The target was a bacterial helix-turn-helix domain-containing protein.

Target sequence: MSQMQHDEDNHTEGLLTPGEVASLFRVDPKTVTRWARAGKLSSIRTLGGHRRYRESEIRAALSEPPTPAPPGD

Starting minibinder sequence: SNLSPKEQRDKFIMRIMAYLFRIAAGDPELRKSSAKDLKKIIRESKSLANLKIMRKSIREYLAANPEVKELKELLEAAEEAIARVAQ

Predicted starting complex, target first:
């Protein structure tokens, strides 16, 4: 079992579903998707097109405050 | 699972950061409810170390989002709580 794990000196990251991120922030999964579309969270897409979130990037987002959206004016 | 005191603290702090992210992300109803909840957490905290971390994080969020009144109110609450615990 452990022999099947790769041990690159690269980042090894868990991927979270929108629901798992929503549980972390205590929000609705649609809110998580809205944040990703607004650029406040980074996401990747699976081969099936579903959004996933790197755990390391969620933690980084919590360390760097998001800026407000620019004004439309 | 048996969480150590450090692990419990780290989990608590991550939850506080999640509240700050919700406030800064600009959803008005979520901002209001999150600020209320975080203010309660600050006022009930007896940990000077946690309060200082929260104050630092609130200051960083406020610097990035100076127009968000809730962040200013949270900073004031954190400073009041620190003063009470430190005496």
């Amino acid at each position: 079992m452990s022999q099947m794990q790769h041990d690159e000196d690269n980042h090894t990251e868990g991927l979270l579903t929108p629901g798992e991120v929503a549980s972390l922030f205590r929000v609705d999964p649609k809110t998580v998707t809205r944040w990703a579309r607004a650029g406040k969270l980074s996401s990747i897409r699976t081969l099936g097109g579903h959004r996933r979130y790197r755990e390391s990037e969620i933690r980084a987002a919590l360390s760097e405050p998001p800026t407000p959206a620019p004004p439309g004016d | 699972s048996n969480l150590s005191p450090k692990e419990q603290r780290d989990k608590f702090i991550m939850r506080i950061m999640a509240y700050l992210f919700r406030i800064a992300a600009g959803d008005p109803e979520l901002r209001k409810s999150s600020a209320k909840d975080l203010k309660k957490i600050i006022r009930e905290s007896k940990s000077l170390a946690n309060l200082k971390i929260m104050r630092k994080s609130i200051r960083e969020y406020l610097a990035a989002n100076p127009e968000v009144k809730e962040l200013k109110e949270l900073l004031e609450a954190a400073e009041e709580a620190i003063a009470r615990v430190a005496q």

Nothing here was measured at the bench: every structure and every effect on binding was a computed prediction.

## Trial 1: R15W

The R15W variant of the binder was predicted to lose affinity. R15, on the binder's first helix, sat near the target's R26, so replacing it removed a pairing of positive charges. Yet the tryptophan variant could not be placed reliably on the target. Perhaps the bulky ring suited this polar spot poorly, though the contacts did not settle that. The starting design remained the incumbent.

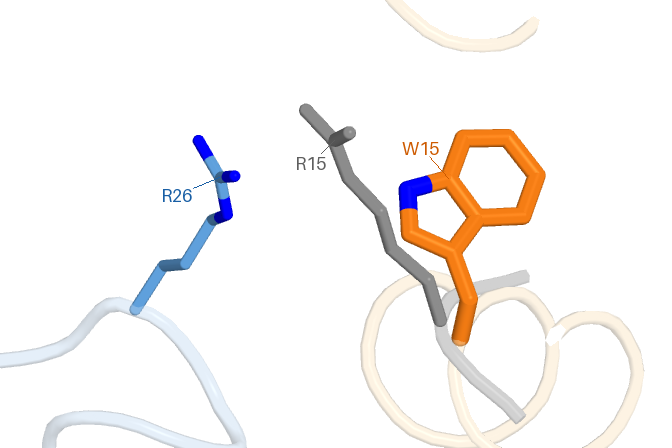
R15W laid onto the earlier pose near the target's R26, with the old side chain gray, the new one orange and target residues blue. The close-ups each come from a single predicted structure, whose polar contacts are dashed; the description keeps to bonds found in a majority of the models.

## Trial 2: A64I and E67M

Against the incumbent, the computed binding outcome for A64I with E67M was a loss. The binder's A64, on the third helix, had rested against the target's P65, while E67, in the following loop, grazed the target's P68. The variant's pose was uncertain. A branched isoleucine may have crowded the proline, but neither substitution was tested alone, and both were dropped.

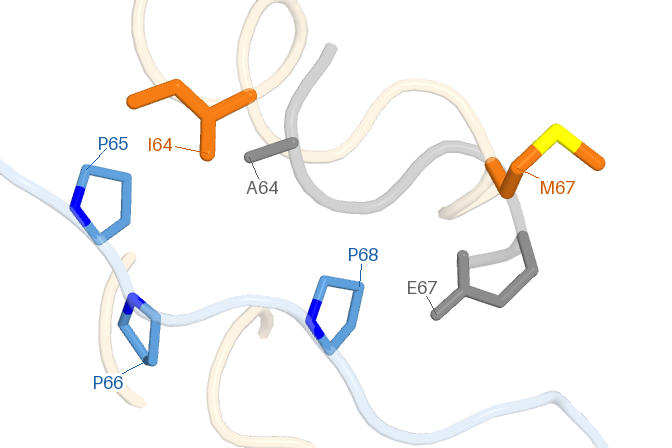
A64I and E67M beside the target's P65, P66 and P68.

## Trial 3: A24V and Y61H

The verdict on A24V with Y61H was improved predicted binding. On the binder's third helix, Y61 had hydrogen-bonded to the backbone of the target's L62 and lain against its P65 and P66. The smaller histidine kept only P66. On the first helix, valine gave up the contact that A24 had made with that same proline.

Elsewhere, the binder's M14, F21 and A64 shed some packing, while the backbone of its A25 gained a hydrogen bond to the target's W35. The binder may have settled into a better seat, though neither substitution could be credited alone. Both were carried forward.

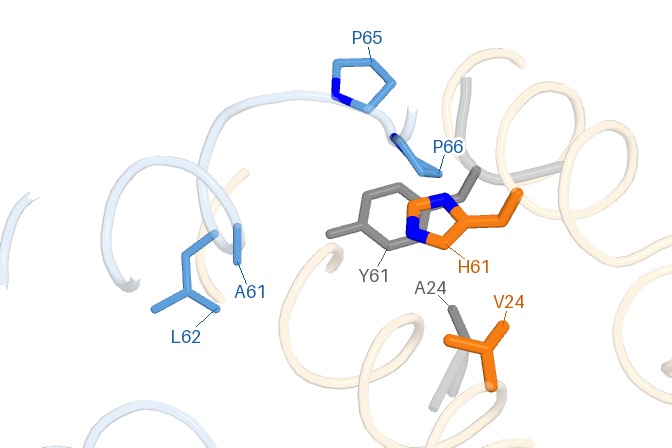
Y61H and A24V with the target's A61, L62, P65 and P66.

## Trial 4: M14I

Next came M14I, and predicted affinity was maintained. The binder's M14, on the first helix, had leaned on the target's L62, which the shorter, branched isoleucine only brushed. Close packing by methionine therefore seemed dispensable, at least with another hydrophobic residue in its place. The incumbent kept M14.

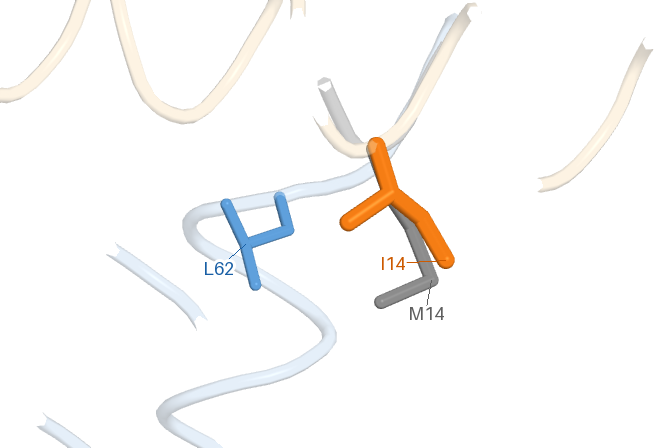
M14I near the target's L62, with the old binder laid onto the new pose.

## Trial 5: R15K and F21L

The variant with R15K and F21L was expected to bind the target far worse. Lysine preserved the positive charge that had lain beside the target's R26. Leucine, however, removed a first-helix aromatic ring that had nestled among the target's F25, W35, K40 and L41. No dependable complex emerged. The lost ring looked the likelier cause, although this pair could not establish it, and the incumbent stayed.

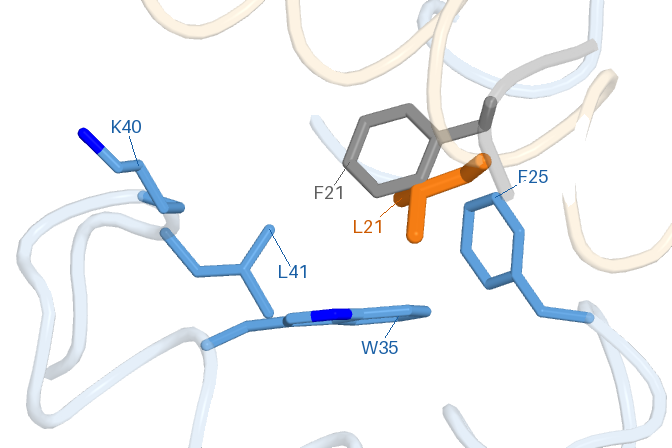
F21L among the target's F25, W35, K40 and L41.

## Trial 6: F21E

The F21E variant lost a great deal of modelled affinity. It offered a carboxylate to the largely nonpolar pocket around the target's F25, W35 and L41, and no convincing pose was found. Giving up aromatic packing and stripping water from a charge would both plausibly be costly. The binder kept F21.

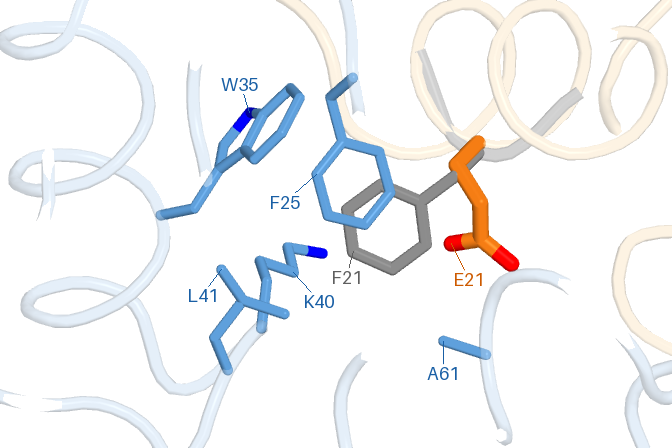
F21E laid onto the earlier pose, among the target's F25, W35, K40, L41 and A61.

## Trial 7: A18V and R22W

For A18V with R22W, the predicted outcome relative to the incumbent was a large loss. On the binder's first helix, A18 had touched the target's F25. The binder's R22 had hydrogen-bonded to the target backbone at F25 and R26 while lying along V27 and W35. Tryptophan probably could not reproduce that combination of reach and hydrogen bonding, though valine may have contributed. The variant had no clear placement and was set aside.

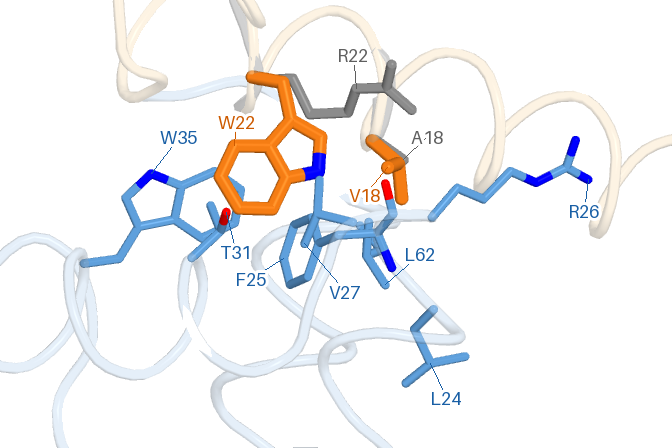
R22W and A18V laid onto the earlier pose, near target residues including F25, R26, V27 and W35.

## Trial 8: A25I and K56W

The computed verdict on A25I with K56W was sharply reduced binding. The binder's A25 had fitted against the target's W35 and K40, with its backbone hydrogen-bonded to that tryptophan. Its K56, on the third helix, had scarcely reached the target's P65. Crowding by isoleucine was a reasonable guess, but the pose was unresolved and either substitution could have been responsible. Neither was kept.

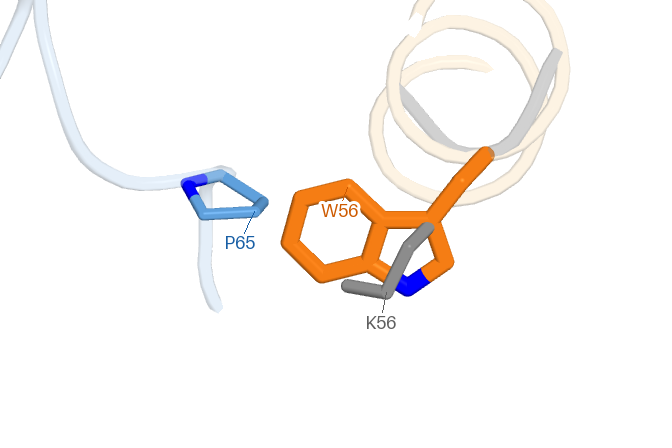
K56W laid onto the earlier pose beside the target's P65.

## Trial 9: I13L and H61V

The variant carrying I13L and H61V was predicted to bind much more weakly. The binder's I13 had skimmed the target's L62 and S63 from the first helix, while its H61 rested on the target's P66. Valine lacks a flat ring to lay against proline and is a modest helix former, either of which might have mattered. No trustworthy pose was available to check this, and the incumbent stood.

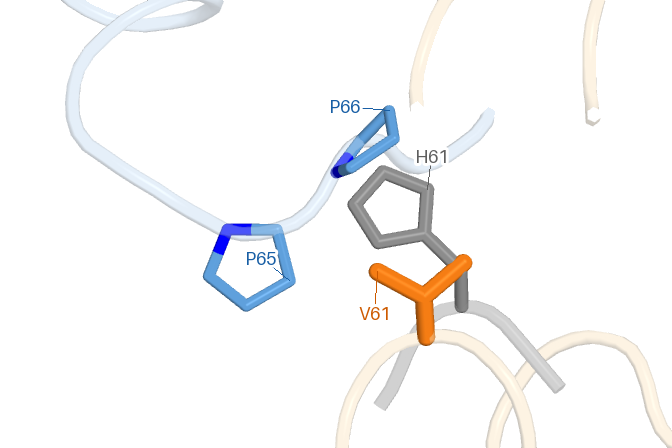
H61V next to the target's P65 and P66.

## Trial 10: R15E and A18L

Then came R15E with A18L, and computed affinity held about level. The binder's E15 replaced a like-charge pairing with a salt bridge to the target's R26, and its L18 reached beyond the target's F25 to L24 and L62. The binder's F21 also picked up the target's L62 and P66.

However, the binder's R22 now lay near the positive charge of the target's R26, which may have offset those gains. A fuller interface had brought no clear advantage, and the pair was not adopted.

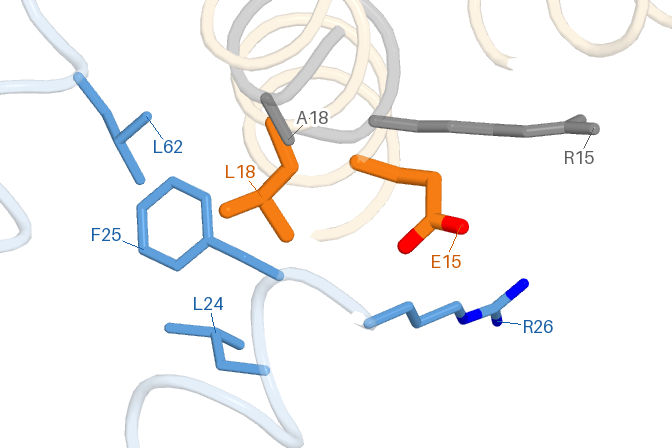
A18L and R15E with the target's L24, F25, R26 and L62.

## Trial 11: F21L

On its own, F21L cost the binder much of its predicted affinity. Again the complex could not be modelled with confidence, so R15K had not been needed for the loss in trial 5. Leucine is hydrophobic, but the pocket formed by the target's F25, W35, K40 and L41 apparently called for the size and flat face of phenylalanine, which stayed.

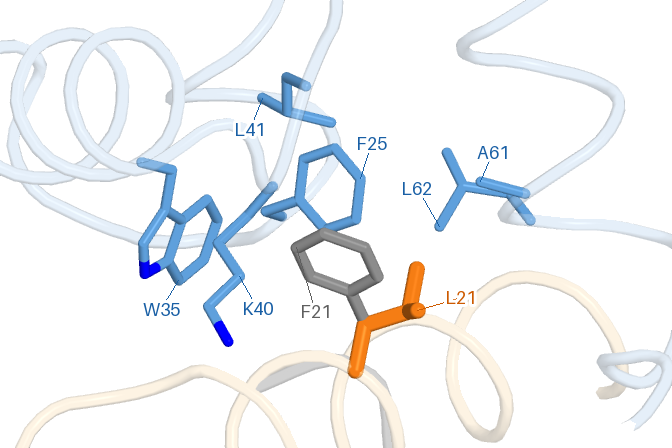
F21L laid onto the earlier pose, surrounded by the target's F25, W35, K40, L41, A61 and L62.

## Trial 12: M14D and A25S

Compared with the incumbent, M14D with A25S gave a heavy loss in modelled binding. Aspartate put a charge where the binder's methionine had met the target's hydrophobic L62. Serine added a hydroxyl where alanine had fitted against the target's W35 and K40. Either polar group might have been buried without a partner, but the variant's position remained uncertain. Both were discarded.

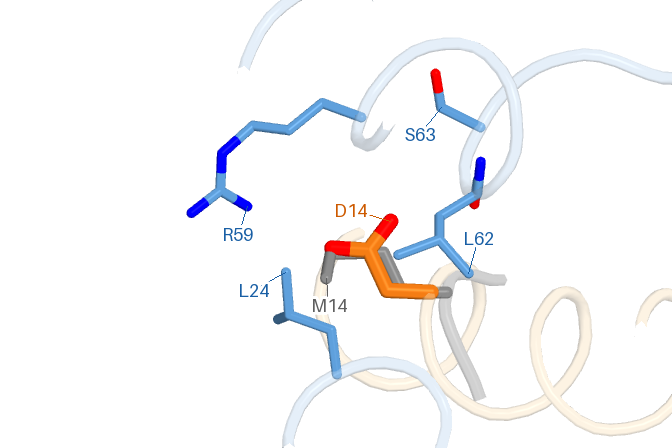
M14D laid onto the earlier pose near the target's L24, R59, L62 and S63.

## Trial 13: R22F

The verdict on R22F was greatly reduced predicted binding. A phenylalanine side chain could not donate the hydrogen bonds that arginine had made to the target's F25 and R26 backbone, and no settled pose appeared. Together with trial 7, this suggested that aromatic bulk near the target's V27 and W35 was a poor exchange for those bonds. The binder retained R22.

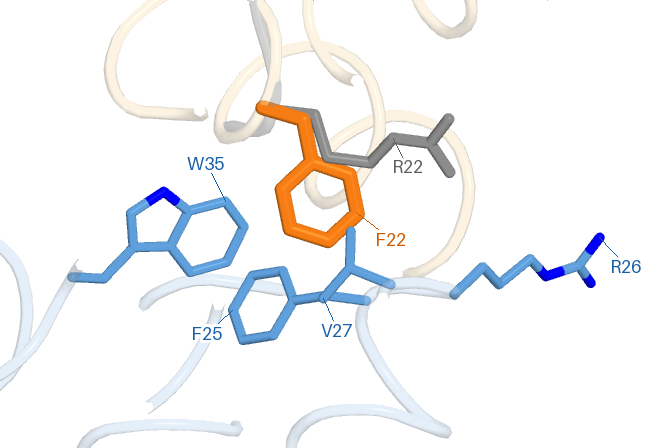
R22F laid onto the earlier pose, with the target's F25, R26, V27 and W35.

## Trial 14: M14W and K56Y

The variant with M14W and K56Y was computed to bind far worse. Where methionine had met only the target's L62, tryptophan also reached its L24 and R59. Tyrosine lost lysine's faint touch on the target's P65 and found no lasting partner. The binder's F21 gained the target's L62 and P66, and its V24 also met that proline. These mostly added contacts did not explain the loss, and the incumbent remained.

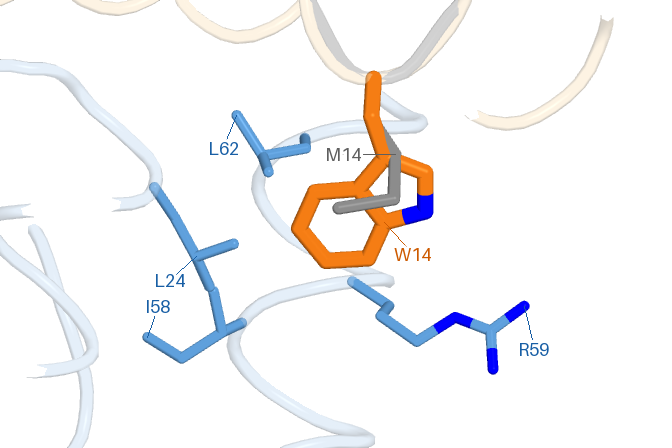
M14W by the target's L24, I58, R59 and L62, with the old binder laid onto the new pose.

## Trial 15: E60N

With E60N, predicted affinity for the target improved. This residue on the binder's third helix lay against the target's P65 both before and after, so the local change was a shorter, neutral side chain. Farther away, the binder's loop residue D27 regained a salt bridge with the target's R34, seen earlier in the starting design. The benefit may therefore have been indirect. E60N joined A24V and Y61H in the incumbent.

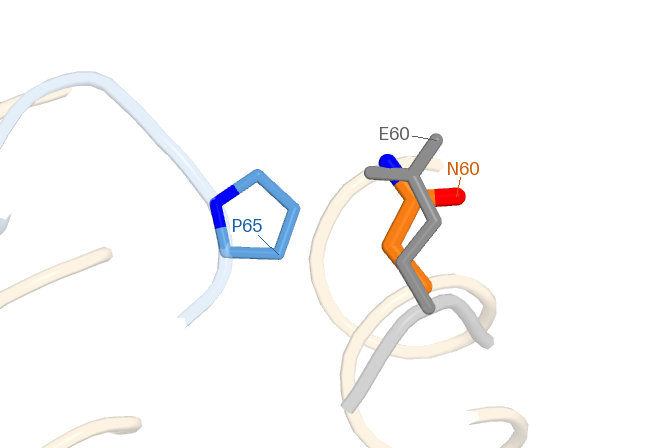
E60N against the target's P65.

## Trial 16: M17N and H61Y

The variant with M17N and H61Y suffered a steep fall in expected affinity. From the binder's first helix, M17 had stretched along the target's L62, S63, E64 and P65, a span that short, polar asparagine was unlikely to cover. Tyrosine enlarged the binder's ring at position 61, which also adjoined the target's P65. With no credible pose and both substitutions made together, the blame could not be divided. Neither went forward.

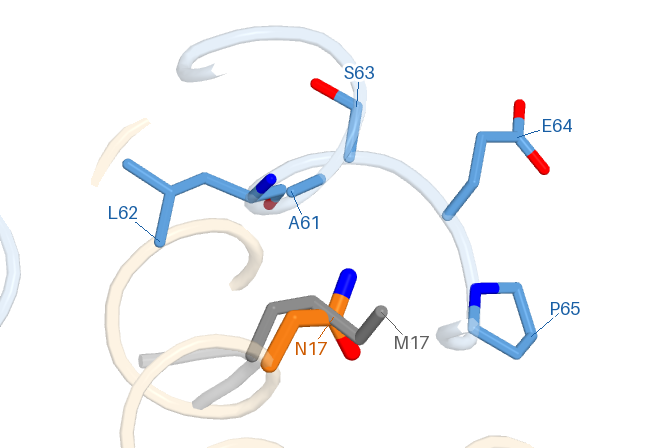
M17N laid onto the earlier pose along the target's A61, L62, S63, E64 and P65.

## Trial 17: M14H and N60G

The predicted binding outcome for M14H with N60G was a gain over the incumbent. The binder's H14 preserved the packing against the target's L62 and added a hydrogen bond to its S63. Glycine, lacking a side chain, only grazed the target's P65 and P66, while the binder's A64 came to rest on the latter.

Histidine may have suited a spot where nonpolar and polar groups met, and glycine may have let the third helix adjust. Their effects were not separated, and both entered the incumbent.

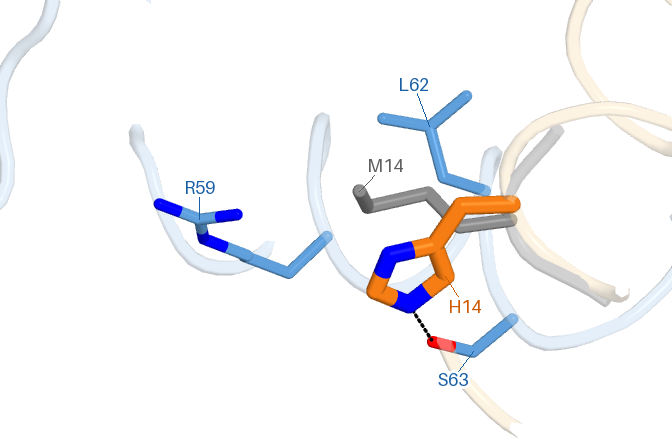
M14H with the target's R59, L62 and S63.

## Trial 18: H61Y

For H61Y alone, the modelled verdict was much weaker binding. The binder's H61 had been lying against the target's P65 and P66, and restoring tyrosine left the complex poorly defined. Tyrosine had been accommodated in the starting design, so its larger ring probably conflicted with the way this later binder sat. Histidine mattered in this setting and was retained.

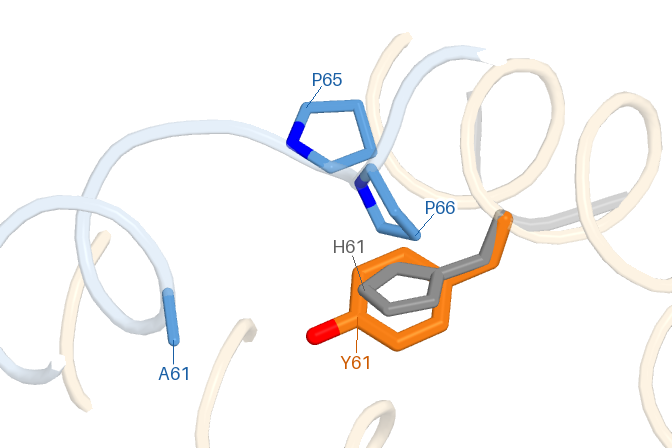
H61Y laid onto the earlier pose near the target's A61, P65 and P66.

## Trial 19: F21L

Made from the updated incumbent, the F21L variant was again predicted to bind far worse. The binder's F21 had been enclosed by the target's F25, W35, L41 and A61, and leucine once more yielded no reliable arrangement. The gains elsewhere had apparently not relieved the dependence on that ring, so the incumbent stood.

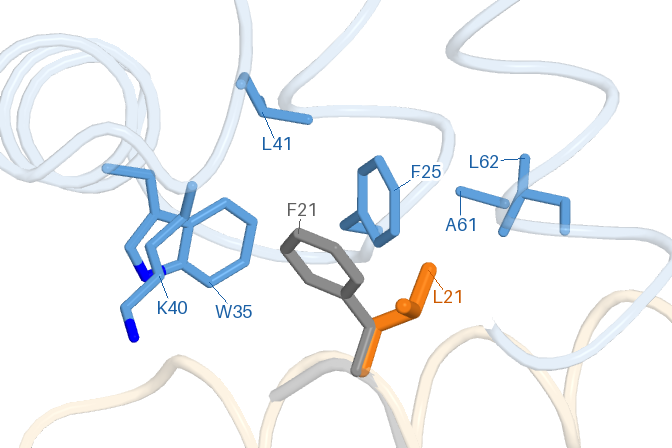
F21L laid onto the earlier pose, amid the target's F25, W35, K40, L41, A61 and L62.

## What the predictions favored

The best design overall came from trial 17. It carried M14H, A24V, E60G and Y61H relative to the start, ranked far above it in predicted binding, and had a confidently modelled interface.

Final sequence: SNLSPKEQRDKFIHRIMAYLFRIVAGDPELRKSSAKDLKKIIRESKSLANLKIMRKSIRGHLAANPEVKELKELLEAAEEAIARVAQ

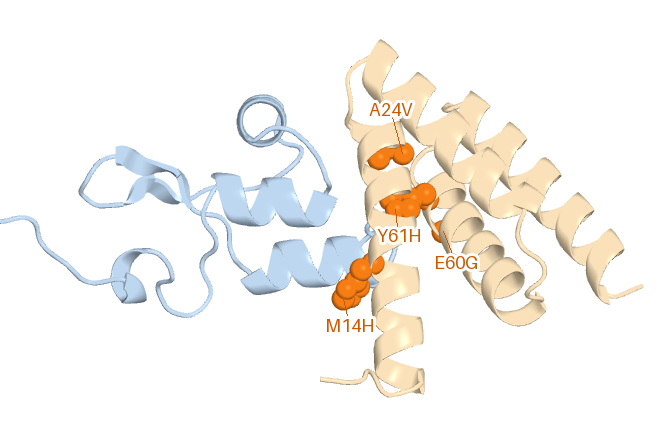
The whole final complex, with the target pale blue, the binder pale orange and side chains that differ from the start as orange spheres.

The predictions favored a binder anchored by its first helix, with phenylalanine at 21 among the target's F25, W35 and L41, and arginine at 22 bonding to the target's F25 and R26 backbone. On the third helix, they favored a compact histidine at 61 against the target's P65 and P66. Single substitutions supported each of these choices.

Paired substitutions pointed more tentatively to a long methionine at binder position 17, small alanines at 25 and 64, and a histidine at 14 that could both pack and hydrogen-bond. Position 60 did better with a smaller, neutral residue than with glutamate. The binder's D27 paired with the target's R34, and its L30 covered the target's V27 and W35, though neither was varied.

The changes to avoid, by these predictions, were leucine or glutamate at binder position 21, aromatics at 22, tryptophan at 15 and a return to tyrosine at 61. Less certainly, they also included aspartate or tryptophan at 14, asparagine at 17, valine at 61 and larger side chains at 25.